# Mutating a helical minibinder against a heterodisulfide reductase subunit A family protein

The starting design was a 79-residue minibinder that laid its first two helices against a CoB--CoM heterodisulfide reductase iron-sulfur subunit A family protein, possibly just one domain of it.

Target: MPADNLRIGVFVCDCGSNIAGAVDTEAVRQYAGTLPNVVAAIRNKYTCADPGQQEIQRAIYEHNLNRVVVASCSPASYEPIFRQCIQGAGLNPYLLEMANIREHCSWVPPGDRPAATSKATDIVTVAVSRAR

Starting binder: HLSRYEIMRLYYDEIESYTLYGMDYLYEKAGNYGGVSPEQRLEFADMMLDRQVDAIMAGEELSEELIESFADEFIDMIR

Co-folded model of the target and the binder:
């Protein structure tokens, strides 16, 4: 698919006190919205739960998304759930990319939220690149 | 023989780790030139993915030295 036809949705998970406490997830959402081809950047407290999955599906229809990036905890645990979610909205389940913003925060000194947030934006950048 | 997509999946963690290393290297060097924009960061990631996949397909091992050489080319381009 040509690069100017890409419509990427980035969904930043705010679930679990560890993510929200360690990383400024609104800053990550805002950053994702500045990236080329990202047409929707949405933050939700419980992205992996039913309401969060329904929001992803609604955004796919509303924004004509053809790529989905989920920035959350542990991709191995949630990747199958999100693949089924986007498949249910009519997308190829392999058009999902995961950005693990939780585990990399544990390598940053406690209380250095700006550094953890900066690392999270790097991880999202790489995931968006993979989606393209 | 593996496709580029299959290589990206098989070497997912290694490619991501080296790309993040390259981004840290980029920020250090480009900080002397006023930093890089989100668009430039994405362009850097794109180049890093392509170059690492090319290296793996050629049978080369990834290394910090190799990643730094890729990053230096990008830095020269935006200088």

Both helices met the target helix running from Ser118 to Arg130. Binder helix 1 contributed nonpolar packing and salt bridges to the target's Lys119 and Arg130, while helix 2 also reached the target's Tyr31, Thr34, Pro36 and Arg132. All structures and outcomes here were computed, not measured.

## Step 1: leucine 20 to tyrosine, methionine 23 to lysine, arginine 41 to histidine

Binder Leu20 rested on the target's Asp122 and Ile123, Met23 on its Asp122 and Thr125, and Arg41 on its Tyr31. Versus the starting design, this variant was predicted to bind far worse. It could not be placed reliably. Added bulk and charge may have disrupted the packing of helix 1, though no single mutation could be blamed.

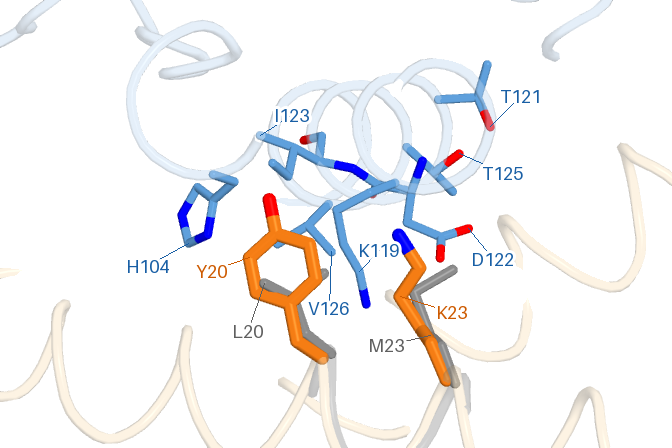
Leucine 20 to tyrosine and methionine 23 to lysine, overlaid on the earlier pose near target Asp122, Ile123 and Thr125, with old side chains gray, new ones orange and target residues blue. Only one of the repeated predictions is pictured each time, with dashes for its possible hydrogen bonds; the text goes by what most predictions agree on, which may be fewer bonds.

## Step 2: glutamate 16 to histidine, aspartate 24 to isoleucine, leucine 42 to serine

Binder Glu16 and Asp24 formed salt bridges with the target's Arg130 and Lys119, respectively, and Leu42 nestled among its Pro36, Thr125, Val128, Ser129 and Arg132. The mutations seemed to diminish predicted affinity sharply. No dependable pose emerged, plausibly because two charge pairs and a well-packed side chain went at once.

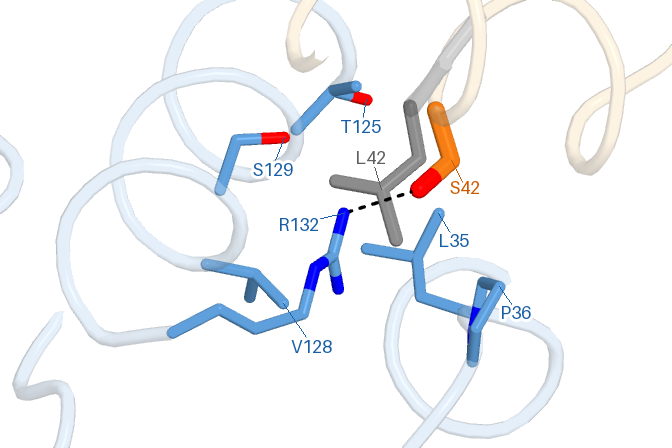
Leucine 42 to serine, with target Pro36, Thr125, Val128, Ser129 and Arg132.

## Step 3: tyrosine 12 to leucine, leucine 42 to phenylalanine

Binder Tyr12 hydrogen-bonded to the target's Met98 backbone and to Arg130, which it also leaned on; Leu42 occupied the site beside target Pro36. With these mutations, the modelled binder appeared to bind much less tightly.

Leu12 kept only the packing. Phe42 touched the same residues as leucine had, but binder Pro38 and Glu39 left the target's Tyr31, Thr34 and Pro36. The larger ring may have levered helix 2 away, and new salt bridges from binder Arg9 and Arg41 evidently did not compensate.

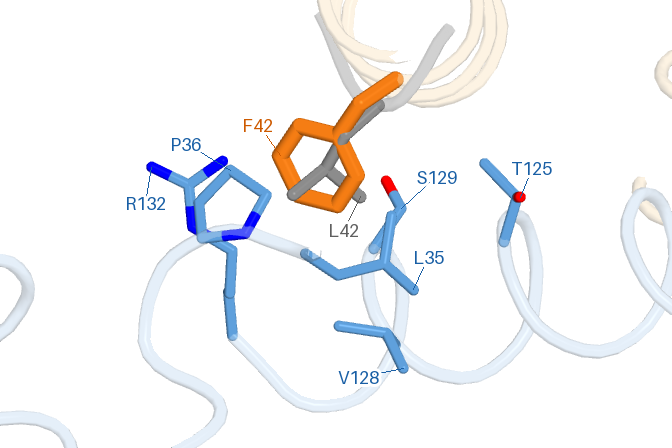
Leucine 42 to phenylalanine, with target Pro36, Thr125, Val128 and Ser129.

## Step 4: arginine 41 to glutamine, leucine 42 to phenylalanine

These binder neighbours had packed against the target's Tyr31 and its Pro36 site, respectively. Predicted binding strength was far lower than for the starting design, and the placement was uncertain. A second setback with phenylalanine suggested a poor fit there, although it was never tested alone.

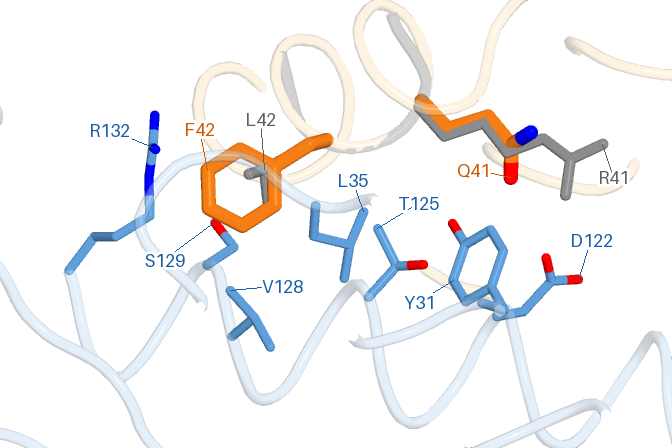
Leucine 42 to phenylalanine and arginine 41 to glutamine, overlaid on the earlier pose near target Tyr31, Thr125 and Val128.

## Step 5: tyrosine 12 to leucine, arginine 41 to histidine, alanine 45 to serine

Binder Tyr12 engaged the target's Met98 and Arg130, Arg41 lay on its Tyr31, and Ala45 grazed its Thr125, Val126 and Ser129. The computed verdict was a large loss. With no trustworthy pose, the cause stayed unclear, but all three variants replacing Arg41 had fared badly.

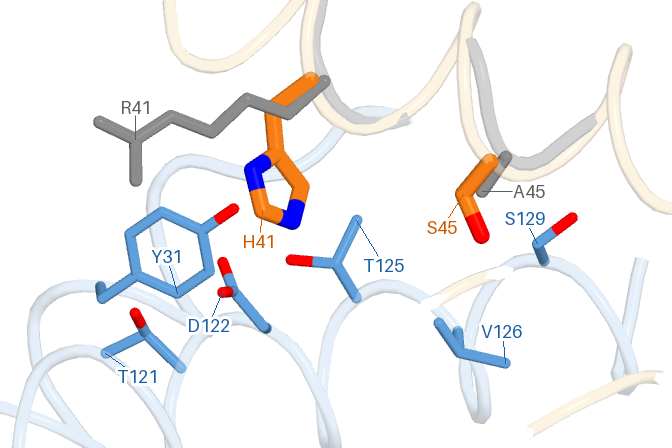
Arginine 41 to histidine and alanine 45 to serine, overlaid on the earlier pose near target Tyr31, Thr125 and Ser129.

## Step 6: tyrosine 5 to arginine, methionine 23 to leucine, tyrosine 33 to lysine

Binder Tyr5 brushed the target's Tyr94, Met23 lay on its Asp122 and Thr125, and Tyr33, in the loop after helix 1, had no consistent partner. Versus the starting design, this variant was predicted to bind better, and it became the current lead.

Arg5 made no lasting contact, and Leu23 retained only target Asp122. Lys33, however, formed a salt bridge with Asp122 and hydrogen bonds to the target's Thr121 and to Ser118, including its backbone. A flexible amine suits such a cluster of oxygens, making lysine the likeliest contributor, though it was not isolated.

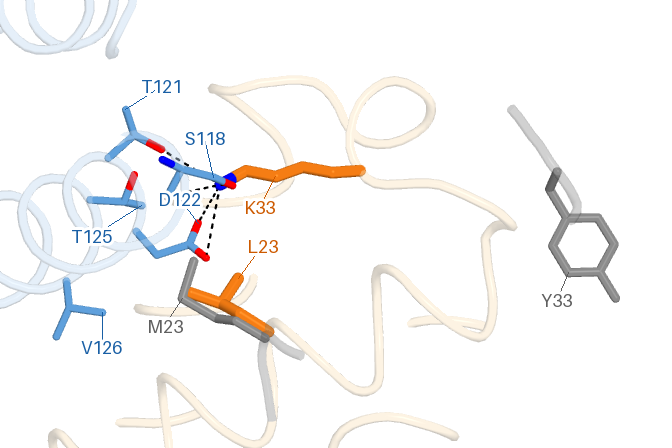
Methionine 23 to leucine and tyrosine 33 to lysine, with target Ser118, Thr121, Asp122 and Thr125.

## Step 7: aspartate 24 to proline, lysine 33 to glutamate

Binder Asp24 paired with the target's Lys119, and Lys33 with its Ser118, Thr121 and Asp122. The mutations seemed to reduce predicted affinity greatly. Pro24 merely skimmed target Asp122, and Glu33 kept only hydrogen bonding to Ser118. Both salt bridges were gone, and proline may also have distorted helix 1.

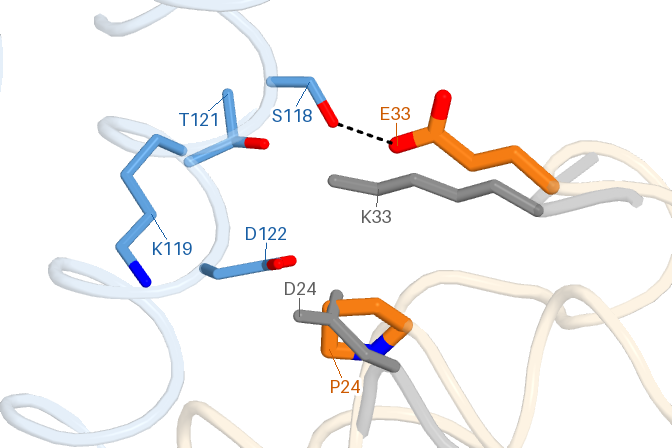
Lysine 33 to glutamate and aspartate 24 to proline, with target Ser118, Lys119, Thr121 and Asp122.

## Step 8: glutamate 16 to arginine, leucine 23 to methionine, leucine 42 to arginine

In the current lead, binder Glu16 only grazed the target's His104, Ile123 and Val126, Leu23 touched its Asp122, and Leu42 sat in its Pro36 site. With these mutations, the modelled binder appeared to bind about as tightly, so the lead was unchanged.

Arg16 paired with target Glu103, and Met23 regained Thr125. Arg42 packed on the target's Pro36, Val128 and Ser129 while hydrogen-bonding to Asn37 and the Pro36 backbone. Its slender stem probably stood in for leucine, although its charge lay near target Arg132.

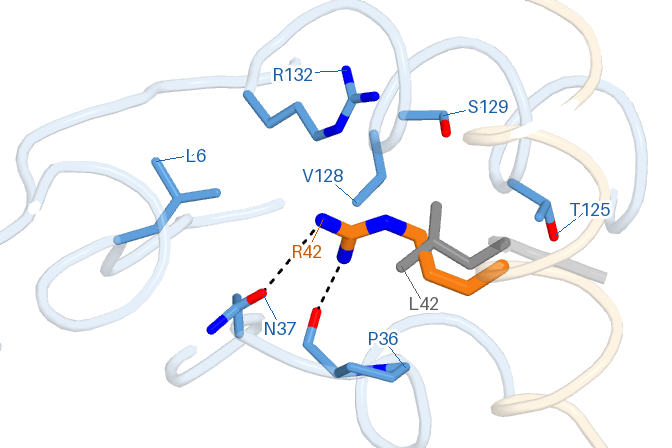
Leucine 42 to arginine, with target Pro36, Asn37, Val128 and Arg132.

## Step 9: arginine 9 to leucine, tyrosine 12 to glutamate

Binder Arg9 touched the target's Tyr94, close to the like-charged Arg83, while Tyr12 bonded to its Met98 backbone and rested on Arg130. Predicted binding strength was roughly level with the current lead, which stayed. Leu9 had no regular contact. Glu12 traded the backbone bond for a salt bridge to target Arg130, a benefit perhaps offset by the nearby negative Glu97.

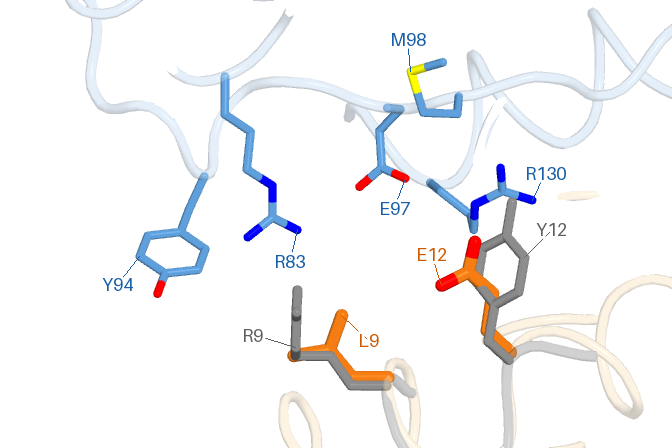
Tyrosine 12 to glutamate and arginine 9 to leucine, with target Arg83, Tyr94, Glu97 and Arg130.

## Step 10: aspartate 24 to asparagine, tyrosine 27 to tryptophan

Binder Asp24 paired with the target's Lys119, and Tyr27 both packed against and hydrogen-bonded to its Asp122. The computed verdict was a heavy loss. Neither replacement held a contact, and binder Lys33 lost its hydrogen bonds to target Ser118 and Thr121, suggesting that these neighbouring interactions supported one another.

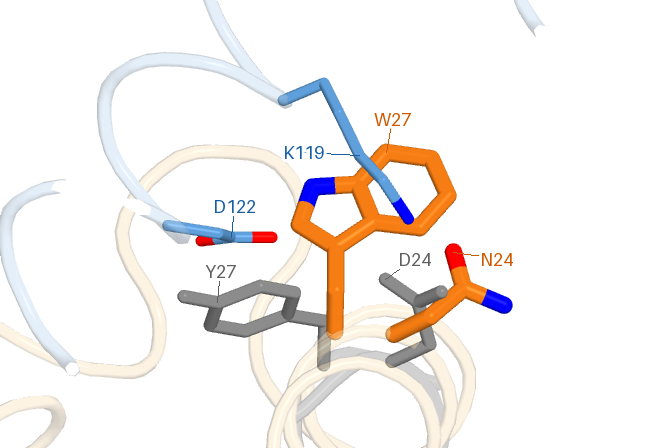
Aspartate 24 to asparagine and tyrosine 27 to tryptophan, with target Lys119 and Asp122.

## Step 11: arginine 9 to glutamine, tyrosine 27 to arginine, glutamate 39 to lysine

Binder Arg9, Tyr27 and Glu39 touched the target's Tyr94, Asp122 and Pro36, respectively. Versus the current lead, this variant was predicted to bind much worse.

Gln9 lost contact, Lys39 stayed on target Pro36, and Arg27 formed a salt bridge with Asp122. Yet binder Lys33 again shed its hydrogen bonds. That had now happened with both replacements of Tyr27, so the tyrosine may have helped position the lysine.

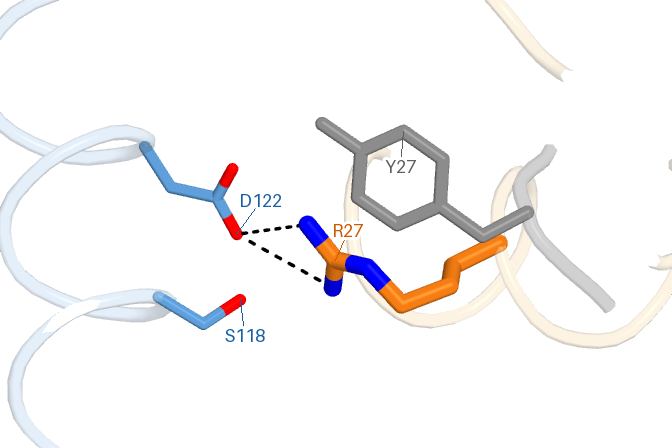
Tyrosine 27 to arginine, with target Ser118 and Asp122.

## Step 12: proline 38 to tryptophan, alanine 45 to histidine, aspartate 46 to threonine

Binder Pro38 sat against the target's Tyr31 and Thr34, Ala45 brushed its Ser129, and Asp46 bonded to Ser129 and paired with Arg132. The mutations seemed to weaken predicted affinity severely. No convincing pose was found, possibly because two bulky rings had replaced small residues along helix 2.

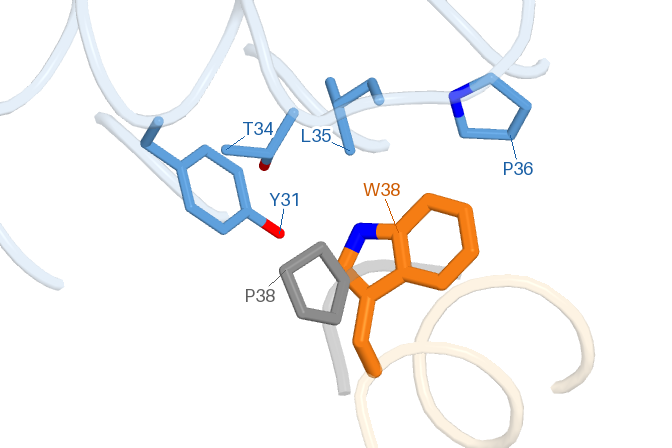
Proline 38 to tryptophan, with target Tyr31, Thr34 and Pro36.

## Step 13: tyrosine 12 to phenylalanine, lysine 33 to arginine, glutamate 39 to arginine

Binder Tyr12 contacted the target's Met98 and Arg130, Lys33 its Ser118, Thr121 and Asp122, and Glu39 its Pro36. With these mutations, the modelled binder appeared to hold on about as tightly, and the lead was retained.

Phe12 still rested on target Arg130, implying that the hydroxyl was dispensable, and Arg39 stayed on Pro36. Arg33 reached the same partners as lysine, as would be expected of another long, positive hydrogen-bond donor.

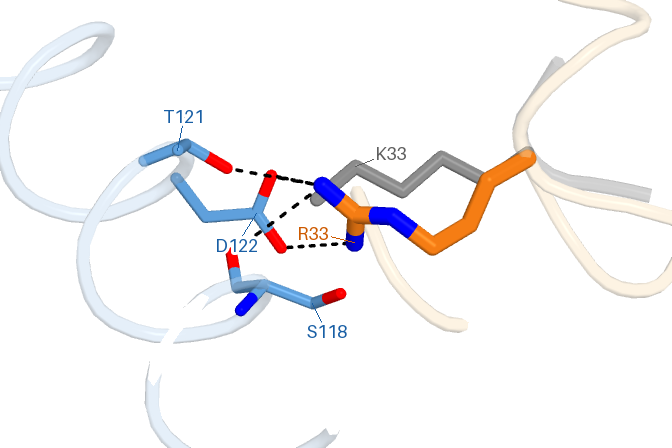
Lysine 33 to arginine, with target Ser118, Thr121 and Asp122.

## Step 14: tyrosine 12 to glutamate, aspartate 46 to valine

Binder Tyr12 bonded to the target's Met98 backbone and leaned on Arg130; Asp46 made polar contacts with its Ser129 and Arg132. Predicted binding strength was higher than for the current lead, and this variant replaced it.

Glu12 packed and paired with target Arg130, while Val46 lay against Ser129. Binder Glu16 settled on target Val126, and binder Arg9 formed a salt bridge with Glu97. That bridge may have eased the repulsion between Glu12 and Glu97, which Leu9 could not do in step 9. Valine's packing could equally have made the difference.

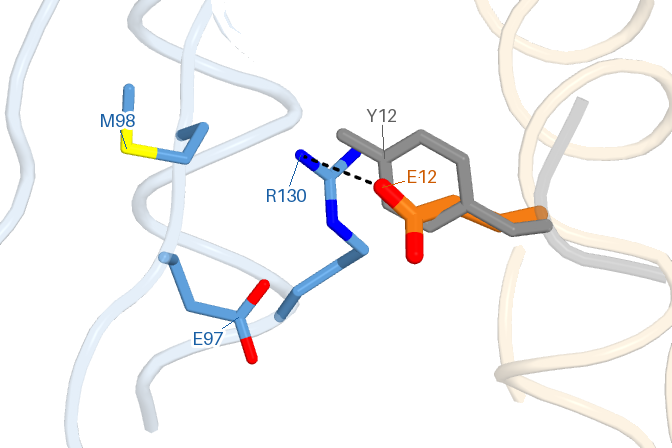
Tyrosine 12 to glutamate, with target Glu97, Met98 and Arg130.

## Step 15: proline 38 to arginine, glutamate 39 to leucine, glutamate 43 to valine

Binder Pro38 lay on the target's Tyr31 and Thr34 and Glu39 on its Pro36, while Glu43 had no regular partner. The computed verdict was a large loss, without a reliable pose. As in step 12, removing the compact proline may have spoiled the fit at the start of helix 2.

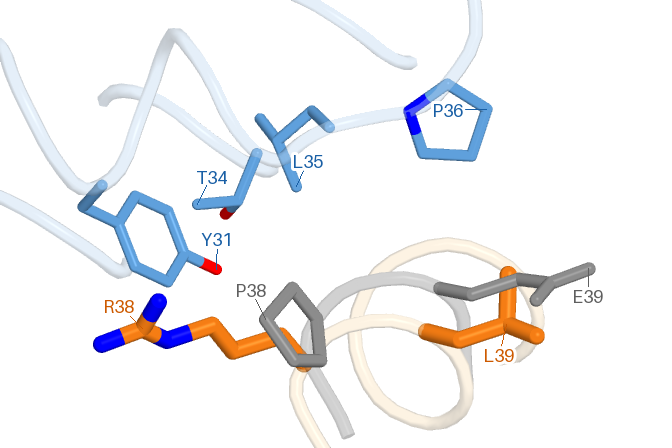
Proline 38 to arginine and glutamate 39 to leucine, with target Tyr31, Thr34 and Pro36.

## Step 16: lysine 29 to glutamine, glutamate 65 to alanine

Neither binder residue, in helices 1 and 3 respectively, consistently touched the target. Versus the current lead, the variant was predicted to bind about equally well and was not adopted. The replacements also stayed clear. The bridge from binder Arg9 to target Glu97 disappeared, which argued against its being essential.

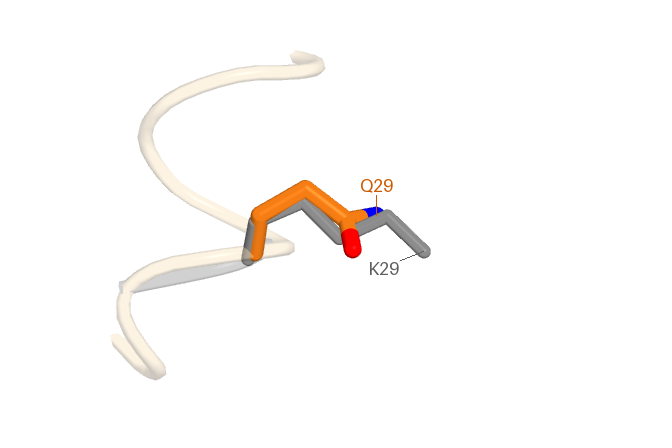
Lysine 29 to glutamine, with no target residue near enough to draw.

## Step 17: glutamate 39 to aspartate, leucine 42 to methionine

Binder Glu39 rested on the target's Pro36, and Leu42 filled the adjoining site. The mutations seemed to diminish predicted affinity, so the lead stood. The shorter Asp39 only skimmed target Thr34 and Pro36, and Met42 missed Thr125. Looser packing probably outweighed a new contact between binder Val46 and target Arg132.

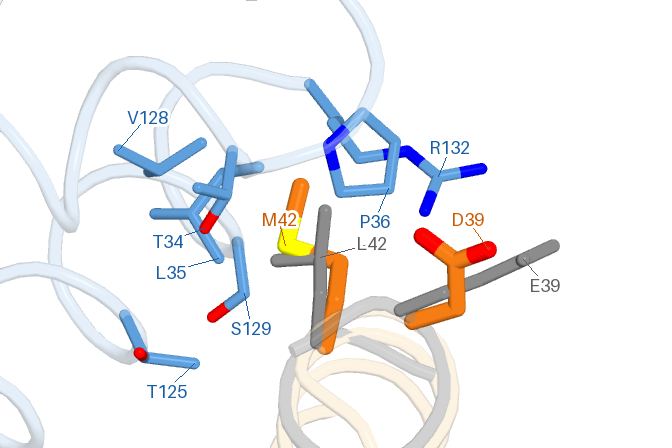
Leucine 42 to methionine and glutamate 39 to aspartate, with target Thr34, Pro36, Thr125 and Val128.

## The final design and what the predictions favor

The best design came from step 14, carrying Arg5, Glu12, Leu23, Lys33 and Val46. It was predicted to bind far better than the start, with a confidently modelled interface.

Final binder: HLSRREIMRLYEDEIESYTLYGLDYLYEKAGNKGGVSPEQRLEFAVMMLDRQVDAIMAGEELSEELIESFADEFIDMIR

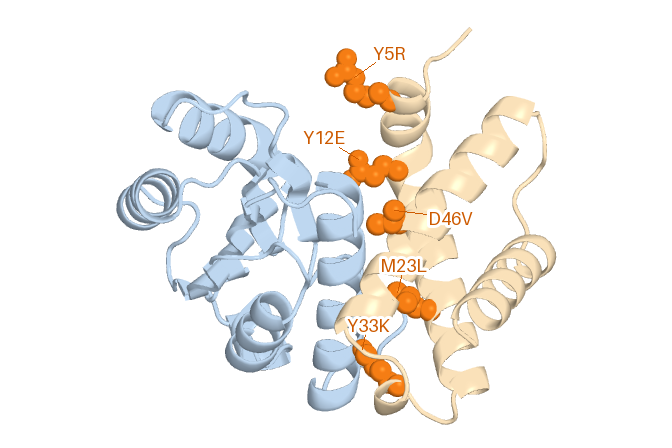
The final complex, with the target pale blue, the binder pale orange and side chains that differ from the start as orange spheres.

Around the target's Ser118, Lys119, Thr121 and Asp122, the predictions favored a polar network: lysine or arginine at binder position 33, tyrosine at 27 and aspartate at 24. Beside it, binder Thr19, Leu20 and Leu23 covered the target helix. Target Arg130 accepted an aromatic ring or glutamate at binder position 12, and the best design combined that glutamate with Val46 against target Ser129.

On helix 2, the predictions favored Pro38 and Arg41 against target Tyr31, a long side chain at 39 on target Pro36, and leucine at 42, where arginine was also tolerated. Most of these preferences were inferred from combined mutations. With that caveat, the things to avoid were reversing the charge at 33, replacing Asp24 or Tyr27, putting leucine at 12 or serine at 42, and crowding helix 2 with bulky residues at 38, 42 or 45.